# Refining a minibinder against CutA

The starting design is a 77-residue minibinder that rests two helices against a largely acidic surface of its target, the bacterial divalent-cation tolerance protein CutA. All structures and binding effects here are computed predictions, not laboratory measurements.

Target sequence: MLRVVLCNCSPNESKELARTLIEERLAACVNILPSITSCYVWQNELCEEEEHTLLIKTTDKRYHAMKERLEELHSYDVPEIIALNTDDVLDSYARWAHEQTS

Starting design: GGQRASEEERRRRRAERLVRKLTRKLSKIENGEMAPEKIAGSIRIIEVLIEQLAASGPEFEEVARRLMERLEAIRRR

In silico complex, binder last:
């Protein structure tokens, strides 16, 4: 099964994080969504930060290794890493993704 | 007014944590404690993060320079 994983990061590191996940065969594909604004409350103050979102396509087999490596590489102490199970995936795409993450 | 001061303090704290993380990573490579297949990706990320650290404020420029020297020494091995 494939997993789609969302991870926010600083704009400076997004390309190298994506490259490393692909080269180490921990993800089949990573889309980088640039120029997002992250809004949240921290210590009773509204915070806004510019970030990039990594849209990571990986497999159940590689997910835990991918998460561990991403946490290790990531500049944040507690990075936002949220995994979503897929309900349905085009068979040929899933086959390709498993080959890239073998 | 106070929003900018809070943002700068969060940025500074983030940079301080980054110094510790980069130092640990470089030490693992220098001591032979990092799996060989992880070294190339780690080196590339460390370089990007050192540059980010240098841009975090004047108080981080010297430590970033020292970290970059360590990274370059690893590359020469």
């Amino acid at each position: 099964m494939l997993r789609v994983v969302l991870c926010n990061c600083s704009p400076n590191e997004s390309k190298e994080l994506a490259r490393t996940l692909i080269e180490e065969r921990l993800a089949a594909c990573v889309n980088i969504l640039p120029s997002i604004t992250s809004c949240y409350v921290w210590q009773n103050e509204l915070c806004e930060e510019e970030e990039h979102t990594l849209l990571i396509k990986t497999t159940d087999k590689r997910y835990h290794a991918m998460k561990e490596r991403l946490e290790e590489l990531h500049s944040y102490d507690v990075p936002e890493i949220i995994a979503l199970n897929t309900d349905d995936v085009l068979d040929s795409y899933a086959r390709w993704a498993h080959e890239q993450t073998s | 007014g106070g929003q900018r001061a809070s943002e700068e303090e969060r940025r500074r704290r983030r940079a301080e944590r980054l110094v510790r993380k980069l130092t640990r990573k470089l030490s693992k490579i220098e001591n032979g404690e990092m799996a060989p297949e992880k070294i190339a990706g780690s080196i590339r990320i460390i370089e990007v993060l050192i540059e980010q650290l240098a841009a975090s404020g004047p108080e981080f420029e010297e430590v970033a320079r020292r970290l970059m020297e360590r990274l370059e020494a690893i590359r020469r091995r």

The binder's first helix runs from the target's strand residues Glu45, Cys47 and Glu49 to the stretch from Glu71 to Asp77. Its second helix lies against the target helices bearing Glu16 and Arg69. Each step mutates the best design so far, called the current lead.

## Step 1: Positions 28 and 44

The binder takes histidine in place of Lys28, which grazes the target's Glu72, and aspartate in place of Arg44, which packs against the target's Glu16 and Arg19 and forms salt bridges with Glu16 and Glu23.

The pair is expected to hurt greatly, and no reliable bound arrangement emerges. Putting a negative charge beside two glutamates is a plausible cause, though the mutations are not separated.

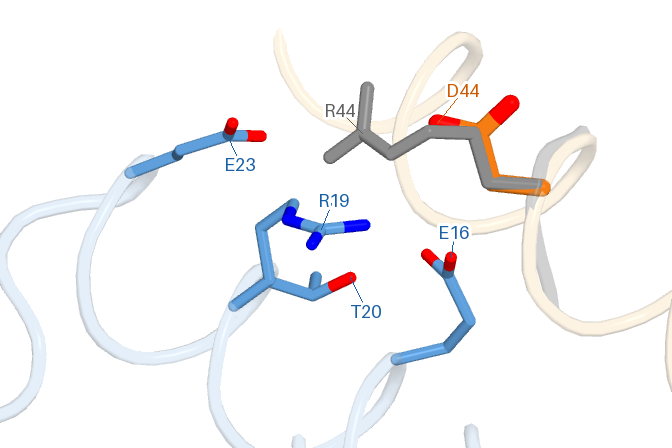
Aspartate in place of binder Arg44 near target Glu16, Arg19, Thr20 and Glu23, with the old side chain gray, the new one orange and target residues blue. Each close-up shows one of several predicted models, with close polar atoms joined by dashes; some don't hold up in repeat predictions, and the text doesn't count them.

## Step 2: Positions 18 and 49

Arginine goes in place of binder Leu18, and alanine in place of Leu49. Both leucines rest on the target's Ser75, and Leu49 also meets Glu13.

This is expected to hurt. Arg18 only brushes the target's Ser75 and Tyr76, and Ala49 keeps no lasting contact. Lost packing probably outweighs the hydrogen bonds gained elsewhere.

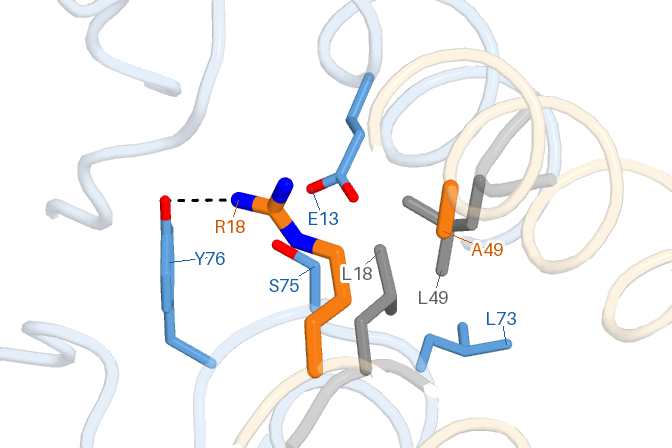
Alanine in place of binder Leu49 and arginine in place of Leu18, with target Glu13, Leu73, Ser75 and Tyr76.

## Step 3: Position 49

The mutation is histidine in place of binder Leu49, which lies against the target's Glu13 and Ser75.

It is expected to help greatly, and this design becomes the current lead. His49 still packs on the target's Ser75 and now hydrogen-bonds to Glu13, while binder Lys25 gains a hydrogen bond to the target's Leu73 backbone. These polar neighbours seem to prefer a side chain that can bond with them.

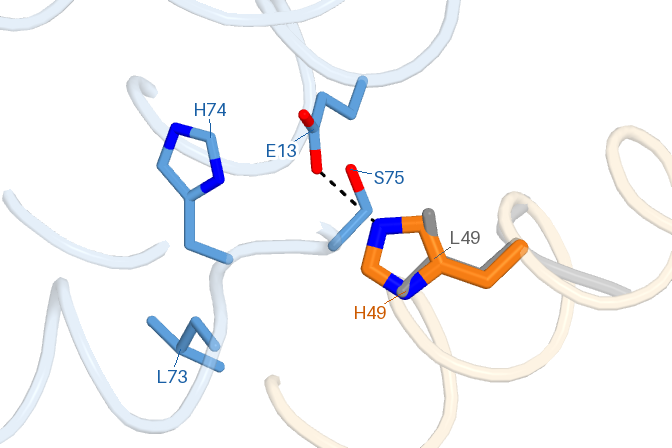
Histidine in place of binder Leu49, with target Glu13, Leu73, His74 and Ser75.

## Step 4: Positions 17 and 44

The binder receives glutamine in place of Arg17, a salt-bridge partner of the target's Asp77, and tyrosine in place of Arg44, which bridges to the target's Glu16 and Glu23.

Together they are expected to hurt. Gln17 hydrogen-bonds to the target's Asp77 backbone, and Tyr44 packs on its Glu16 and Arg19, hydrogen-bonding to the latter. These neutral contacts apparently cannot replace the salt bridges lost.

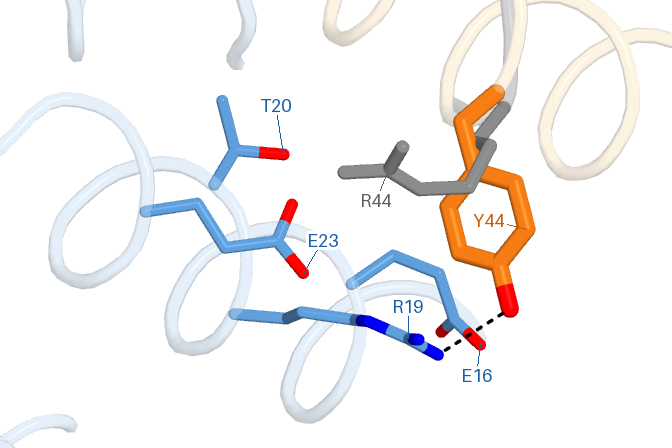
Tyrosine in place of binder Arg44, with target Glu16, Arg19, Thr20 and Glu23.

## Step 5: Positions 18 and 25

Phenylalanine goes in place of binder Leu18, which touches the target's Ser75, and arginine in place of Lys25, which hydrogen-bonds to the backbone of the target's Glu72 and Leu73.

The combination is expected to hurt. Phe18 keeps the same partner, and Arg25 retains only the bond to Leu73. Either larger side chain may fit less well, but the contacts give no clear explanation.

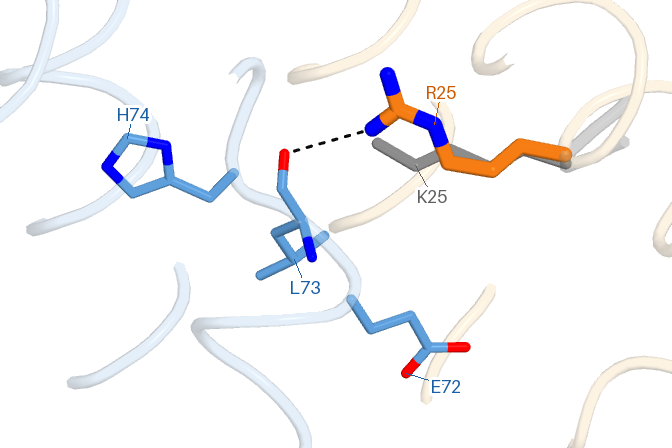
Arginine in place of binder Lys25, with target Glu72, Leu73 and His74.

## Step 6: Position 38

Here arginine stands in place of binder Lys38, which forms a salt bridge with the target's Glu72 and meets Arg69 through packing and a backbone hydrogen bond.

Little change is expected, so the current lead stays. Arg38 adds a salt bridge to the target's Glu68 but brings its charge near the positive Arg69, and the two effects may cancel.

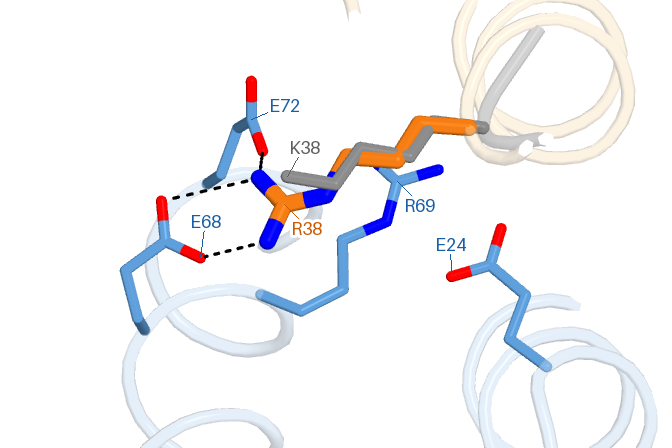
Arginine in place of binder Lys38, with target Glu24, Glu68, Arg69 and Glu72.

## Step 7: Position 44

This step puts tryptophan in place of binder Arg44, the partner of the target's Glu16 and Glu23.

The mutation is expected to hurt badly. Trp44 makes only glancing contact with the target's Glu16, and both salt bridges vanish. This single change suggests that arginine's charge and reach matter here, despite the target's positive Arg19 nearby.

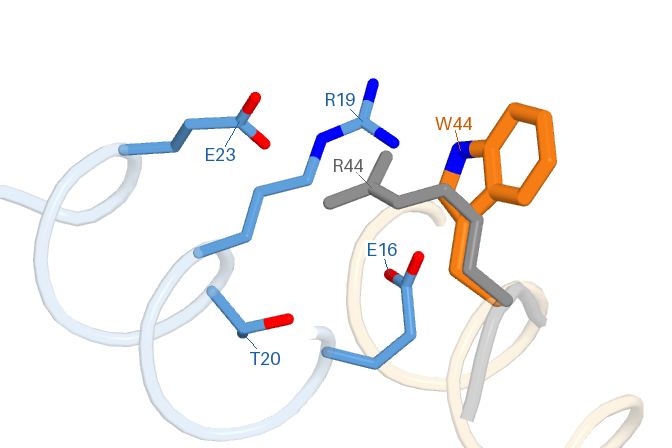
Tryptophan in place of binder Arg44, with target Glu16, Arg19, Thr20 and Glu23.

## Step 8: Positions 10 and 21

The binder takes leucine in place of Arg10, which rests on the target's Cys47, and tyrosine in place of Lys21, which hydrogen-bonds to the backbone of the target's Glu71, His74 and Tyr76.

These mutations are expected to hurt severely, and the binder has no dependable predicted position. Lysine's amino group can serve several backbone oxygens at once, as tyrosine cannot, though Leu10 may share the blame.

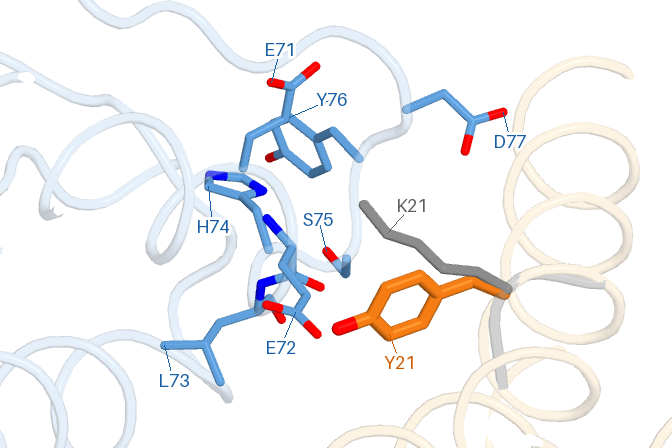
Tyrosine in place of binder Lys21, overlaid on the earlier design's pose, with target Glu71 through Asp77.

## Step 9: Positions 25 and 38

Leucine goes in place of binder Lys25, which bonds to the backbone of the target's Glu72 and Leu73, and arginine in place of Lys38, which contacts the target's Arg69 and Glu72.

The pair is expected to help, and both mutations enter the current lead. Leu25 packs on the target's Glu72, and Arg38 bridges to Glu68 and Glu72. Binder Lys28 gains a salt bridge to that same Glu72. Binder His49 now packs on the target's Glu13 and hydrogen-bonds to the Leu73 backbone instead, while binder Gln52 loses its bond to the target's Ser10.

Since Arg38 alone made little difference, Leu25 probably supplies the gain, by itself or in partnership. It may cover the glutamate's hydrocarbon stem while easing crowding among the binder's positive charges.

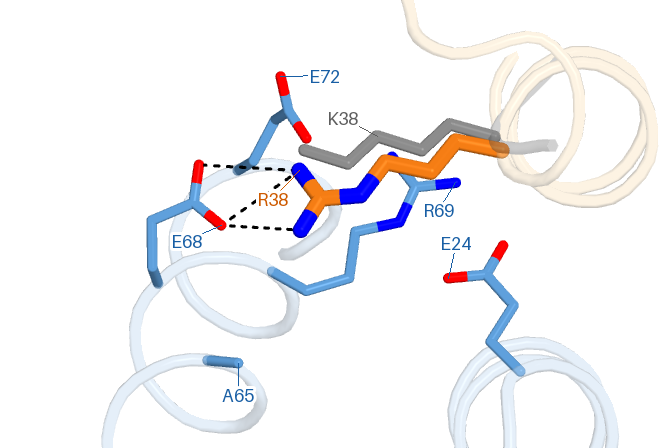
Arginine in place of binder Lys38, with target Glu24, Ala65, Glu68, Arg69 and Glu72.

## Step 10: Position 14

The mutation is lysine in place of binder Arg14, which forms a salt bridge with the target's Glu49.

It is expected neither to help nor to hurt, and is not kept. Lys14 makes the same bridge, so either positive side chain seems adequate.

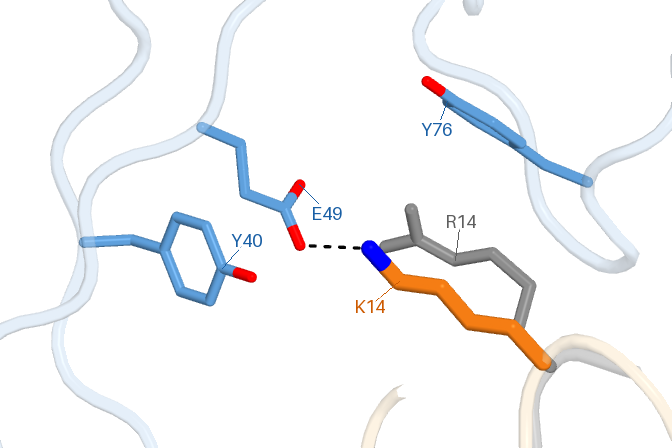
Lysine in place of binder Arg14, with target Tyr40, Glu49 and Tyr76.

## Step 11: Position 49

Asparagine goes in place of binder His49, which packs on the target's Glu13 and Ser75 and bonds to the Leu73 backbone.

Predicted binding is about the same, and histidine stays. Asn49 hydrogen-bonds to the target's Asn12 and Glu13, suggesting that hydrogen bonding matters more here than a ring.

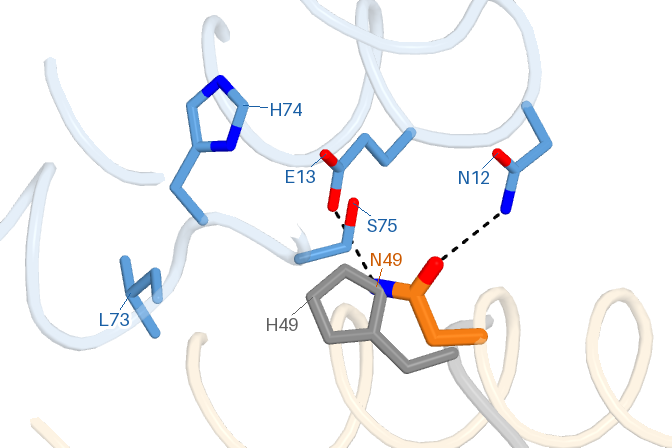
Asparagine in place of binder His49, with target Asn12, Glu13, Leu73, His74 and Ser75.

## Step 12: Positions 44 and 48

The binder receives aspartate in place of Arg44, which bridges to the target's Glu16 and Glu23, and alanine in place of Val48, which sits against the target's Glu13 and Glu16.

This is expected to hurt greatly. Asp44 pairs with the target's Arg19 but faces the like charge of Glu16, and Ala48 scarcely reaches the target. Repulsion and lost packing may both contribute.

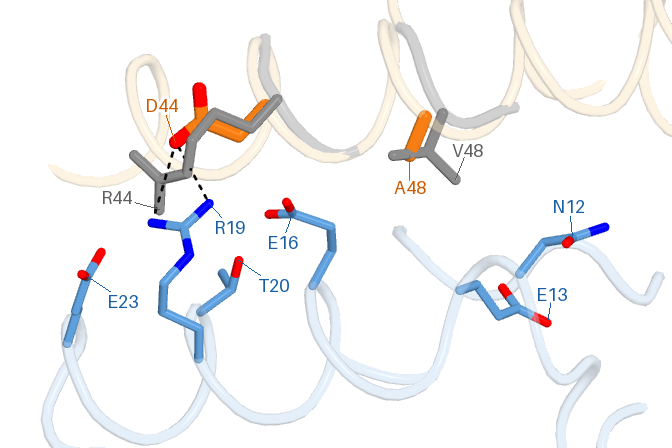
Aspartate in place of binder Arg44 and alanine in place of Val48, with target Asn12, Glu13, Glu16, Arg19, Thr20 and Glu23.

## Step 13: Position 48

This step puts tyrosine in place of binder Val48, the neighbour of the target's Glu13 and Glu16.

The larger residue is expected to hurt badly. Tyr48 packs only on the target's Glu16, and binder Arg44 stops packing there and hydrogen-bonds to the target's Thr20. The ring probably crowds the arginine aside.

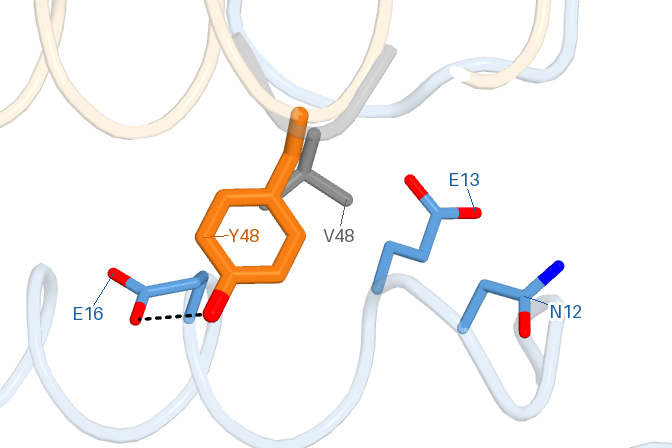
Tyrosine in place of binder Val48, with target Asn12, Glu13 and Glu16.

## Step 14: Position 45

Lysine goes in place of binder Ile45, which nestles against the target's Glu16, Leu17 and Leu73.

The change is expected to hurt severely. Lys45 touches only the target's Leu73, taking up a backbone hydrogen bond there as binder His49 loses one. A charge appears ill suited to this hydrophobic patch.

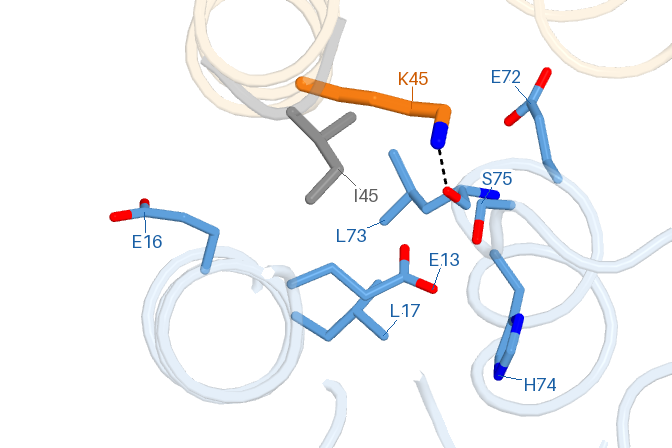
Lysine in place of binder Ile45, with target Glu13, Glu16, Leu17 and Glu72 through Ser75.

## Step 15: Position 45

Now glutamate stands in place of binder Ile45, opposite the target's Glu16, Leu17 and Leu73.

It is expected to hurt greatly, and no trustworthy bound pose is found. With both charges faring poorly, the target's two leucines likely need a nonpolar partner.

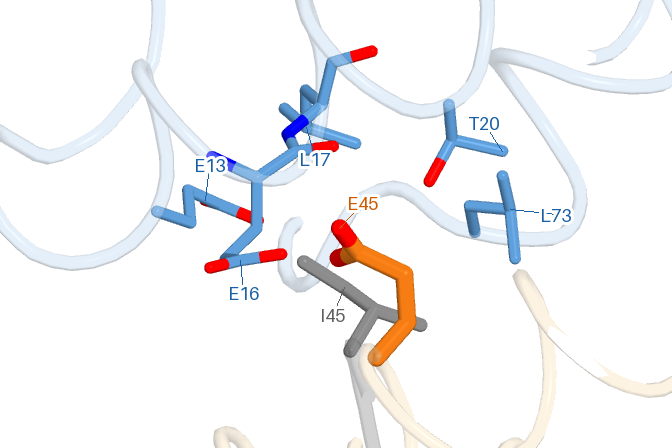
Glutamate in place of binder Ile45, with target Glu13, Glu16, Leu17, Thr20 and Leu73.

## Step 16: Positions 14 and 17

The binder takes methionine in place of Arg14, which bridges to the target's Glu49, and tyrosine in place of Arg17, which now simply packs on the target's Asp77.

The expected effect is roughly neutral, leaving the current lead unchanged. Met14 packs on the target's Tyr76, and Tyr17 spreads over Ser75, Tyr76 and Asp77. The added packing may offset the lost salt bridge.

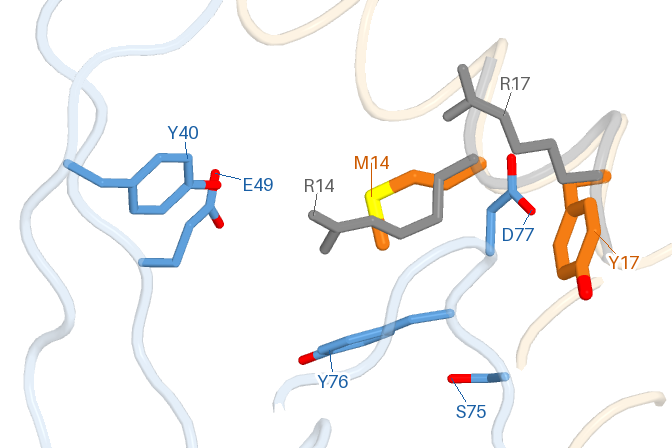
Tyrosine in place of binder Arg17 and methionine in place of Arg14, with target Tyr40, Glu49, Ser75, Tyr76 and Asp77.

## Step 17: Positions 37 and 48

Phenylalanine goes in place of binder Glu37, which skims the target's Glu24, and isoleucine in place of Val48, which rests on the target's Glu13 and Glu16.

The pair is expected to hurt badly, and the binder's placement becomes uncertain. Position 48 may have little spare room, but no contacts are available to show which mutation is responsible.

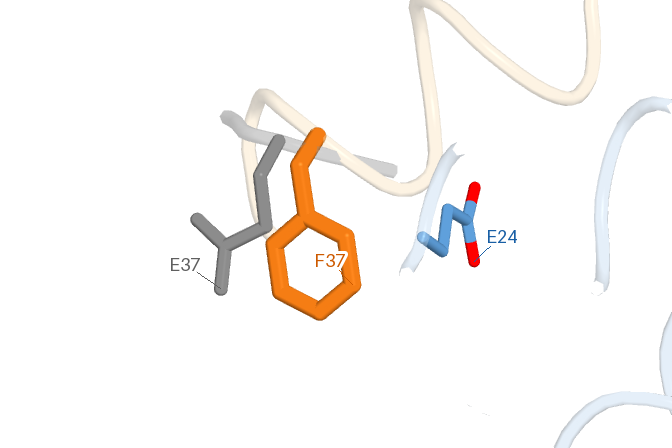
Phenylalanine in place of binder Glu37, overlaid on the earlier design's pose, with target Glu24.

## Step 18: Positions 21 and 38

The binder receives arginine in place of Lys21, which bonds to the backbone of the target's Glu71, His74 and Tyr76, and leucine in place of Arg38, which bridges to the target's Glu68 and Glu72.

These mutations are expected to hurt. Arg21 gains a salt bridge to the target's Asp77 but loses the Tyr76 backbone bond. Leu38 packs on the target's Glu24 and Arg69 but forms no salt bridges. Either loss could account for the decline.

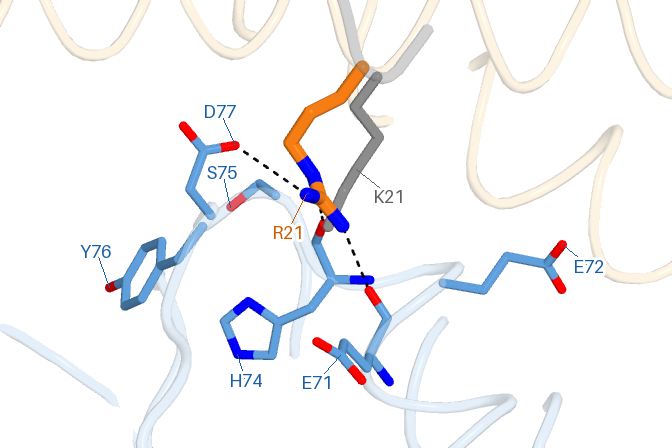
Arginine in place of binder Lys21, with target Glu71, Glu72 and His74 through Asp77.

## The best design

The best design carries histidine in place of Leu49, leucine in place of Lys25 and arginine in place of Lys38. It is predicted to bind far better than the start, with a confidently modelled interface.

Final design: GGQRASEEERRRRRAERLVRKLTRLLSKIENGEMAPERIAGSIRIIEVHIEQLAASGPEFEEVARRLMERLEAIRRR

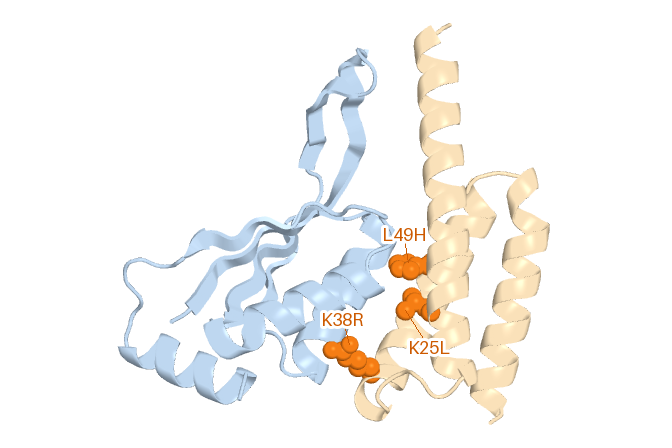
The whole final complex, with the target pale blue, the binder pale orange and side chains that differ from the start as orange spheres.

## What CutA wants from a binder

The predictions favor a compact nonpolar centre surrounded by hydrogen bonds and positive charges. On the binder's second helix, Ile45 covers the target's Leu17 and Leu73, Val48 fits against Glu13 and Glu16, and Arg44 pairs with Glu16 and Glu23. Binder position 49 does best with a hydrogen-bonding residue, histidine or asparagine, and position 38 with a positive one facing the target's Glu72.

On the first helix, the predictions favor leucine at 25, alongside Arg38. They also support keeping Lys21 against the target's backbone and Leu18 against its Ser75, although both were only changed in pairs. Binder positions 14 and 17 are more forgiving, accepting methionine and tyrosine together.

The changes to avoid are a charge at binder position 45, an acidic or aromatic residue at 44, and a bulky ring at 48. Alanine and isoleucine at 48 also appear only in poorly performing pairs, so valine remains the favored choice.